The target was a nucleotidyltransferase domain-containing protein from Chitinophaga.

Target sequence: MIDSFIDTITNRLIQRYDPDKIYLFGSYAKGVQTSKSDIDILVIKHSDLPKHLRGLDIRRTFYSSVTRVDCLFYTPEEVANELRTPHSFIAVILRSGKILYEKKL

Starting minibinder sequence: MSERRRRIEEYFARSGMAIFIDMFFRKLRRKLEDAGIPSEKIDDAFLEKYIEVLIKNGKLHPLFSMSAEELKKALGLQ

Structure prediction before any mutation:
């Protein structure tokens, strides 16, 4: 059930954004989730939009579910910049997360 | 605005995370509720106190992956 929902989220994100990578992070990636835990997703894709405007359309489709989905949208350059800083939020996500999708080059 | 709230906002701004401050507060609230803290106890002042504890002990970014037990330990709760 929850794995099927995560697959659905992943496929919608792939279809809508053609991302480079999608990571699962937080409690679901670490296996310490409860029935009340959010699903935390990082989407990596080039965008000319400011961070706060990325993914607004698809976030609204997730608000009707019983399980809340938090999606973060970062560009590859933003990720690379964050990885230069020890203990950055993105570095923690990549260290503790699991890849859900990676686009082949 | 309280002095504590101001310090928290400055930390998020310096860290480039000003737009995520509400997300971190919501995440902490949900994790505290999941850990058994009564919702009526978790007001804005409570959240500000414990966000600042996480900032000071270097555990803010790992918040998203903490279990209830890890959270209680990080916050010094029973």
């Amino acid at each position: 059930m929850i794995d099927s929902f995560i697959d659905t989220i992943t496929n919608r994100l792939i279809q809508r954004y053609d991302p480079d990578k999608i990571y699962l992070f937080g409690s679901y990636a670490k296996g310490v989730q409860t029935s009340k835990s959010d699903i935390d997703i990082l989407v990596i894709k080039h965008s000319d939009l400011p961070k706060h405007l990325r993914g607004l359309d698809i976030r609204r489709t997730f608000y009707s579910s019983v399980t809340r989905v938090d999606c973060l949208f970062y560009t590859p350059e933003e990720v690379a910049n964050e990885l230069r800083t020890p203990h950055s939020f993105i570095a923690v996500i990549l260290r503790s997360g699991k890849i859900l999708y990676e686009k082949k080059l | 605005m309280s002095e504590r709230r101001r310090r928290i906002e400055e930390y998020f701004a310096r860290s480039g995370m000003a737009i995520f401050i509400d997300m971190f507060f919501r995440k902490l609230r949900r994790k505290l509720e999941d850990a058994g803290i009564p919702s009526e106890k978790i007001d804005d002042a409570f959240l500000e106190k414990y966000i600042e504890v996480l900032i000071k002990n270097g555990k803010l970014h790992p918040l998203f992956s903490m279990s209830a037990e890890e959270l209680k330990k990080a916050l010094g709760l029973q």

All structures and outcomes described here were computed, and none was measured experimentally.

In the first trial, I19T + F24L was predicted to impair the binder's engagement severely. In the starting design, which served as the reference, the binder's second helix set I19 against target K51 and F24 against target F89. The variant could not be placed reliably. Both substitutions reduced hydrophobic surface, and either might have been responsible.

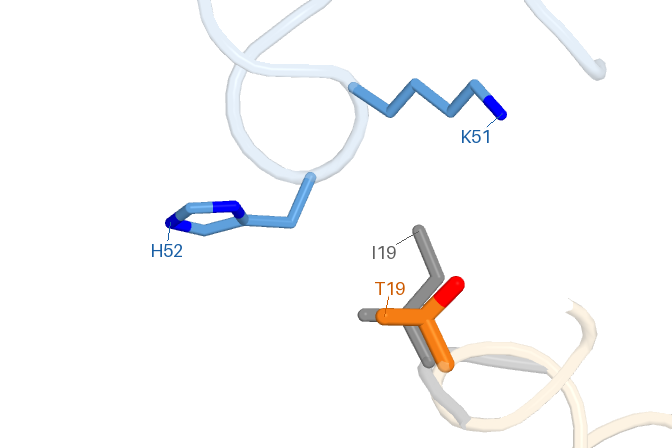
I19T near target K51 and H52, with the variant superimposed on the reference pose (old side chain gray, new orange, target residues blue). Each close-up shows one of several predicted models, with close polar atoms joined by dashes; the discussion ignores those that don't recur across predictions.

Upon H61K, the complex was predicted to form less readily. Binder H61, in the fourth helix, had hydrogen-bonded to the backbone of target H87 and F89 while resting on S88, F89 and V92. The variant's pose was uncertain, perhaps because a flexible, charged chain suited this largely nonpolar patch less well than a ring.

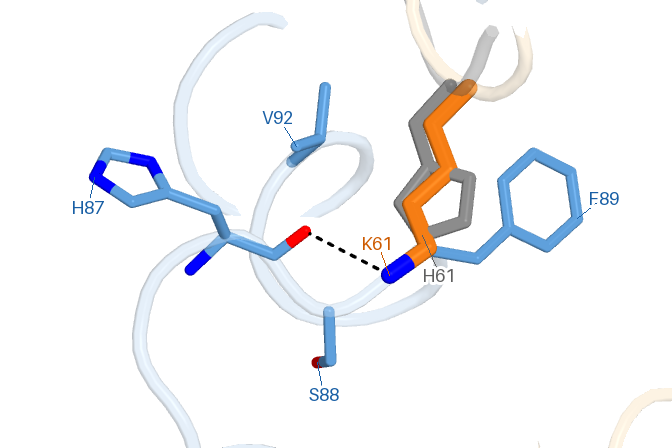
H61K with target H87, S88, F89 and V92.

Grafting K27I onto the reference greatly loosened its predicted grip. Binder K27 had formed salt bridges with target D38, D40 and D70, and no dependable pose emerged without it. Isoleucine presumably left these clustered carboxylates without a compensating charge.

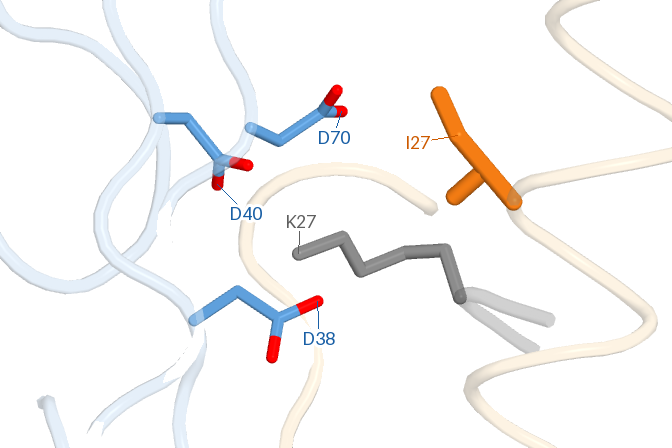
K27I with target D38, D40 and D70.

M23R + F64M gave a much worse predicted binder. Binder M23 had lain against target L72 and F89, while F64 had covered target F25, D40 and F89 and shared a backbone hydrogen bond with S27. The variant lacked a well-defined pose, and this trial alone could not separate the added charge from the lost ring.

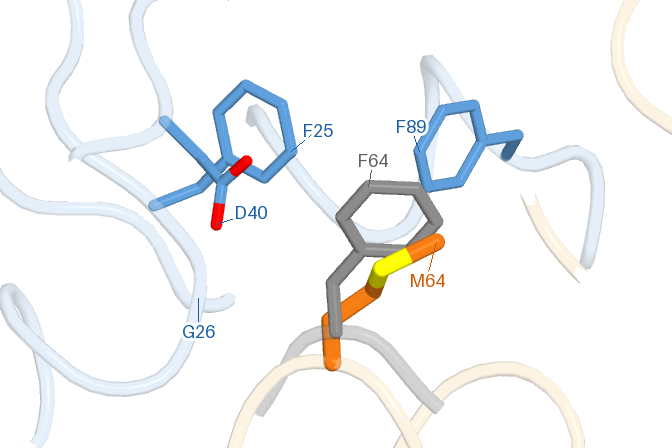
F64M with target F25, G26, D40 and F89.

With M17R, engagement was expected to be severely impaired. Binder M17, in the second helix, was another nonpolar partner of target F89. With arginine the binder found no reliable placement, suggesting that charge was poorly tolerated at this edge of the hydrophobic contact.

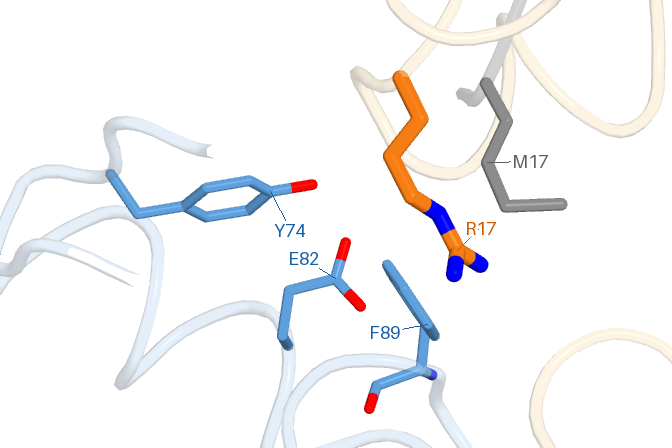
M17R with target Y74, E82 and F89.

Upon F20Y + E70Y, the complex was predicted to form about as readily as before. Binder F20 had touched target L72 and Y74, whereas tyrosine kept L72 and hydrogen-bonded to the backbone of F73. In the fifth helix, binder E70 gave up its salt bridge with target K30 and gained no lasting replacement. Elsewhere, binder G16 acquired backbone hydrogen bonds to target K51 and Y74, but binder M23 left target F89, and binder D34 and H61 each lost a hydrogen bond. Gains and losses may have cancelled, and the reference was retained.

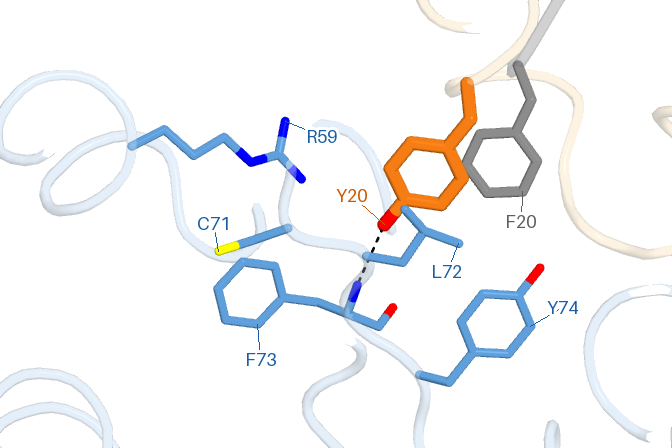
F20Y with target R59, C71, L72, F73 and Y74.

Introducing F24Y + F64Y markedly weakened the modelled grip. Both binder phenylalanines had contacted target F89, and the variant had no trustworthy pose. Hydroxyl groups can be costly to bury without partners, although the penalty could not be assigned to either site from this pair.

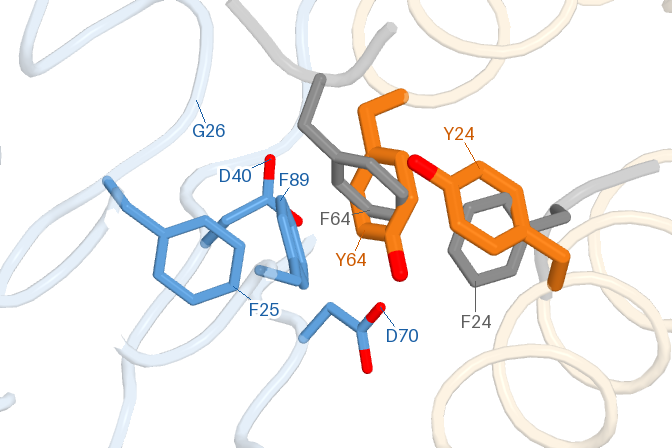
F24Y + F64Y with target F25, G26, D40, D70 and F89.

F24W + K27E yielded a far poorer predicted binder, with no settled position on the target. Tryptophan enlarged the ring that had met target F89, and glutamate reversed the charge that had paired with target D38, D40 and D70. Given the K27I result, the charge reversal was a plausible cause, leaving the effect of tryptophan unresolved.

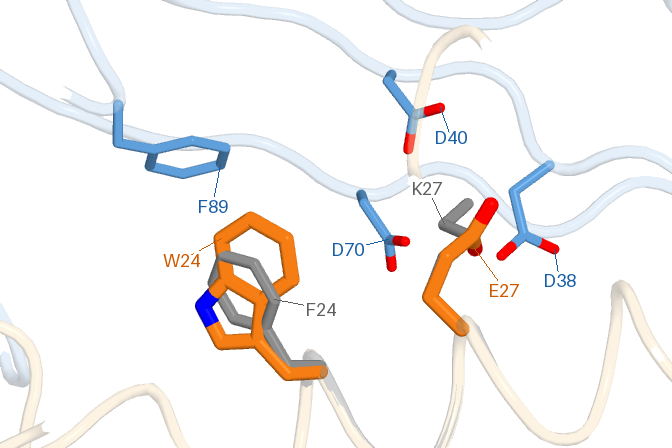
F24W + K27E, overlaid on the reference pose, with target D38, D40, D70 and F89.

When the binder took on K27P + H61N, its predicted engagement fell sharply and its pose became uncertain. Proline removed the charge facing the target's aspartates and probably disturbed the second helix. Asparagine offered less surface than histidine to target S88, F89 and V92, but its own contribution was not isolated.

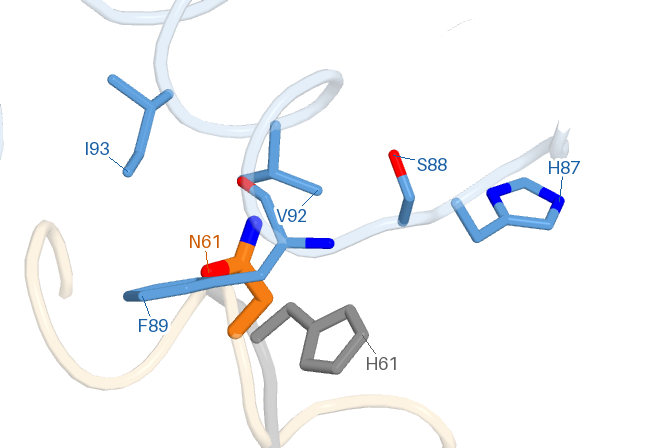
H61N, overlaid on the reference pose, with target H87, S88, F89, V92 and I93.

Upon F64Y alone, the modelled complex formed less readily. Tyrosine preserved the contacts with target F25, D40 and F89 and the backbone bond to S27. However, binder F20 shifted from target L72 to F89 and I90, and binder D34 lost its hydrogen bond to target T34. The hydroxyl may have crowded the site or sat unfavorably near target D40. The loss was smaller than with F24Y + F64Y, implying that F24Y had added to the harm.

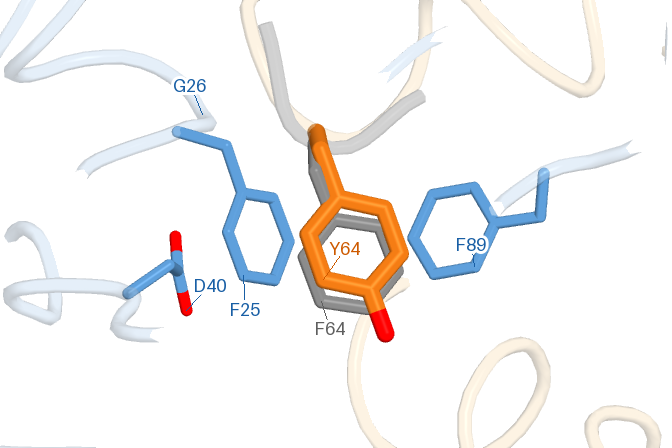
F64Y with target F25, G26, D40 and F89.

Placing R30E in the reference loosened its predicted grip. Binder R30, in the second helix, had been close to the like-charged target R68. Glutamate hydrogen-bonded to target S37 but approached the acidic D38, and binder K27 lost its salt bridge to target D70. One repulsion had apparently been traded for another, nearer the important acidic cluster.

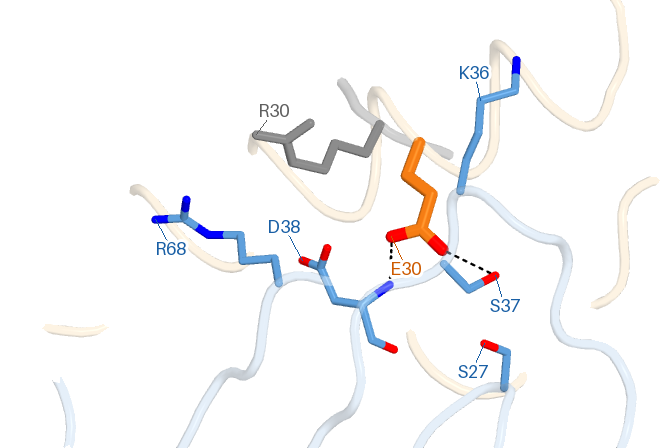
R30E with target S27, K36, S37, D38 and R68.

M23R by itself made a worse predicted binder. Methionine had fitted against target L72 and F89, whereas the arginine variant could not be positioned with confidence, consistent with a preference for a nonpolar chain. The decline was milder than with M23R + F64M, so F64M had probably carried a cost in that pair.

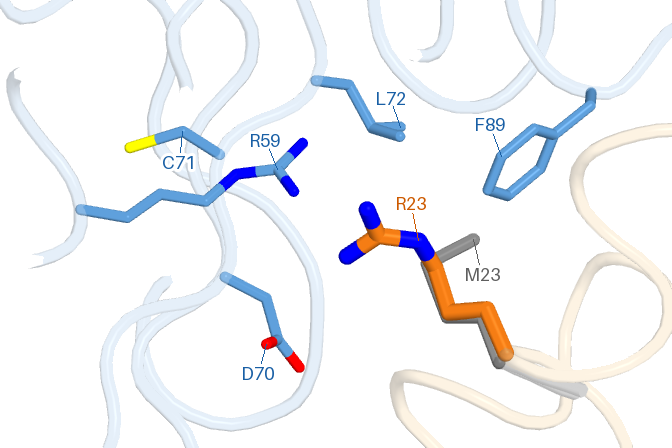
M23R with target R59, D70, C71, L72 and F89.

With R30H + D34L, engagement was predicted to be greatly impaired, and no reliable pose remained. Histidine removed most of the positive charge near target R68, while leucine could not reproduce binder D34's hydrogen bond to target T34. Neither was tested alone, but once again removing the apparently repulsive arginine brought no net benefit.

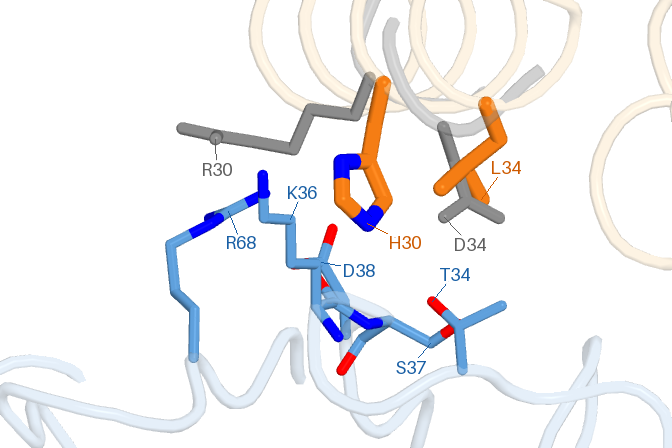
R30H + D34L with target T34, K36, S37, D38 and R68.

Upon F24K, the complex was expected to form far less readily. A charged chain replaced the ring that had rested on target F89, and the binder's placement became doubtful. This single substitution supported the inference that position 24 supplied an important hydrophobic contact.

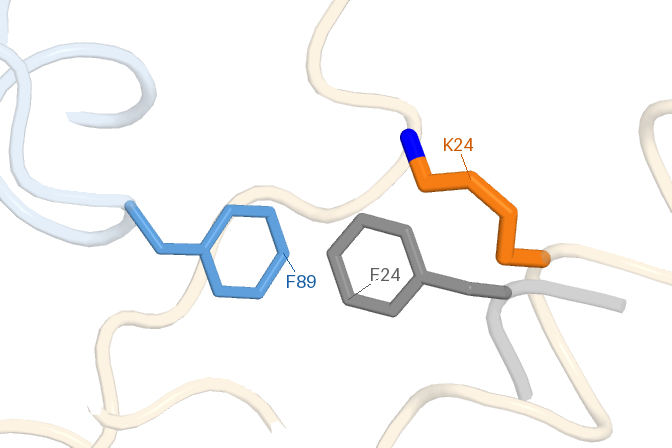
F24K, overlaid on the reference pose, with target F89.

Grafting I51M + F64V onto the reference improved its predicted grip, and this variant became the new reference. Binder position 51, in the third helix, made no persistent target contact with either residue. Valine kept target F25 and F89 but no longer touched D40, and the backbone bond to target S27 was not seen. Meanwhile, binder F20 reached target F89, binder M23 moved from target L72 to D70, and binder K31 hydrogen-bonded to target S27. A compact, branched side chain may have let the second helix settle differently, although an indirect contribution from I51M could not be excluded.

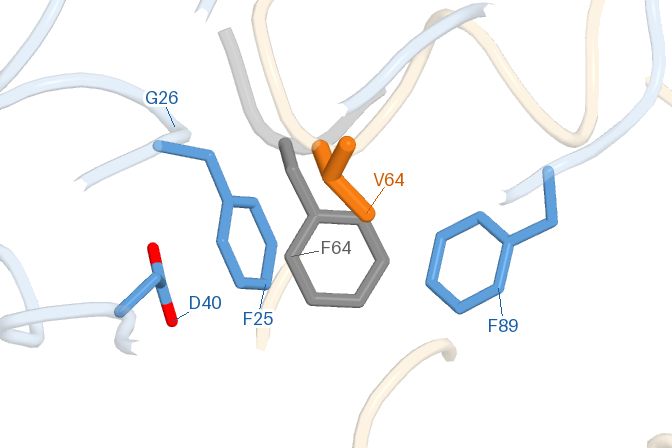
F64V with target F25, G26, D40 and F89.

H61F, added to this reference, gave a better predicted binder and was kept. Phenylalanine retained the contacts with target S88, F89 and V92 while giving up histidine's hydrogen bonds to the target backbone. Together with the H61K result, this suggested that a nonpolar ring mattered more here than hydrogen bonding.

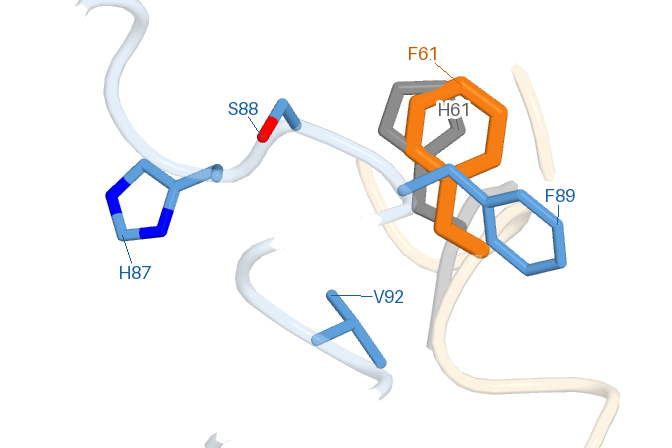
H61F with target H87, S88, F89 and V92.

The best design therefore carried I51M + H61F + F64V and was predicted to bind far better than the starting design. In its confidently modelled interface, binder V64 showed the backbone bond to target S27, and binder R26 formed salt bridges with target D38 and D70.

Final minibinder sequence: MSERRRRIEEYFARSGMAIFIDMFFRKLRRKLEDAGIPSEKIDDAFLEKYMEVLIKNGKLFPLVSMSAEELKKALGLQ

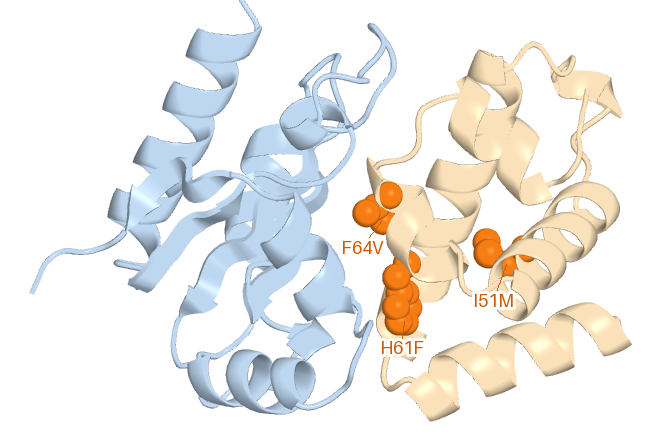
The final complex, with the target pale blue, the binder pale orange and side chains differing from the start as orange spheres.

Overall, the predictions favored a nonpolar enclosure around target F89, built from methionines at binder positions 17 and 23, phenylalanines at 24 and 61, and valine at 64, the last supported only in combination with I51M. Binder I19 and an aromatic residue at 20 extended this surface toward target K51, L72 and Y74. Beside it, the predictions favored a positive charge at binder position 27, facing target D38, D40 and D70 and joined in the best design by R26. At the rim, they supported keeping binder R30 and D34, near target K36 and T34, whereas the salt bridge from binder E70 appeared dispensable, at least alongside F20Y. The changes to avoid were charged side chains at binder positions 17, 23, 24 or 61, tyrosine at 64, glutamate at 30, and loss of the lysine at 27.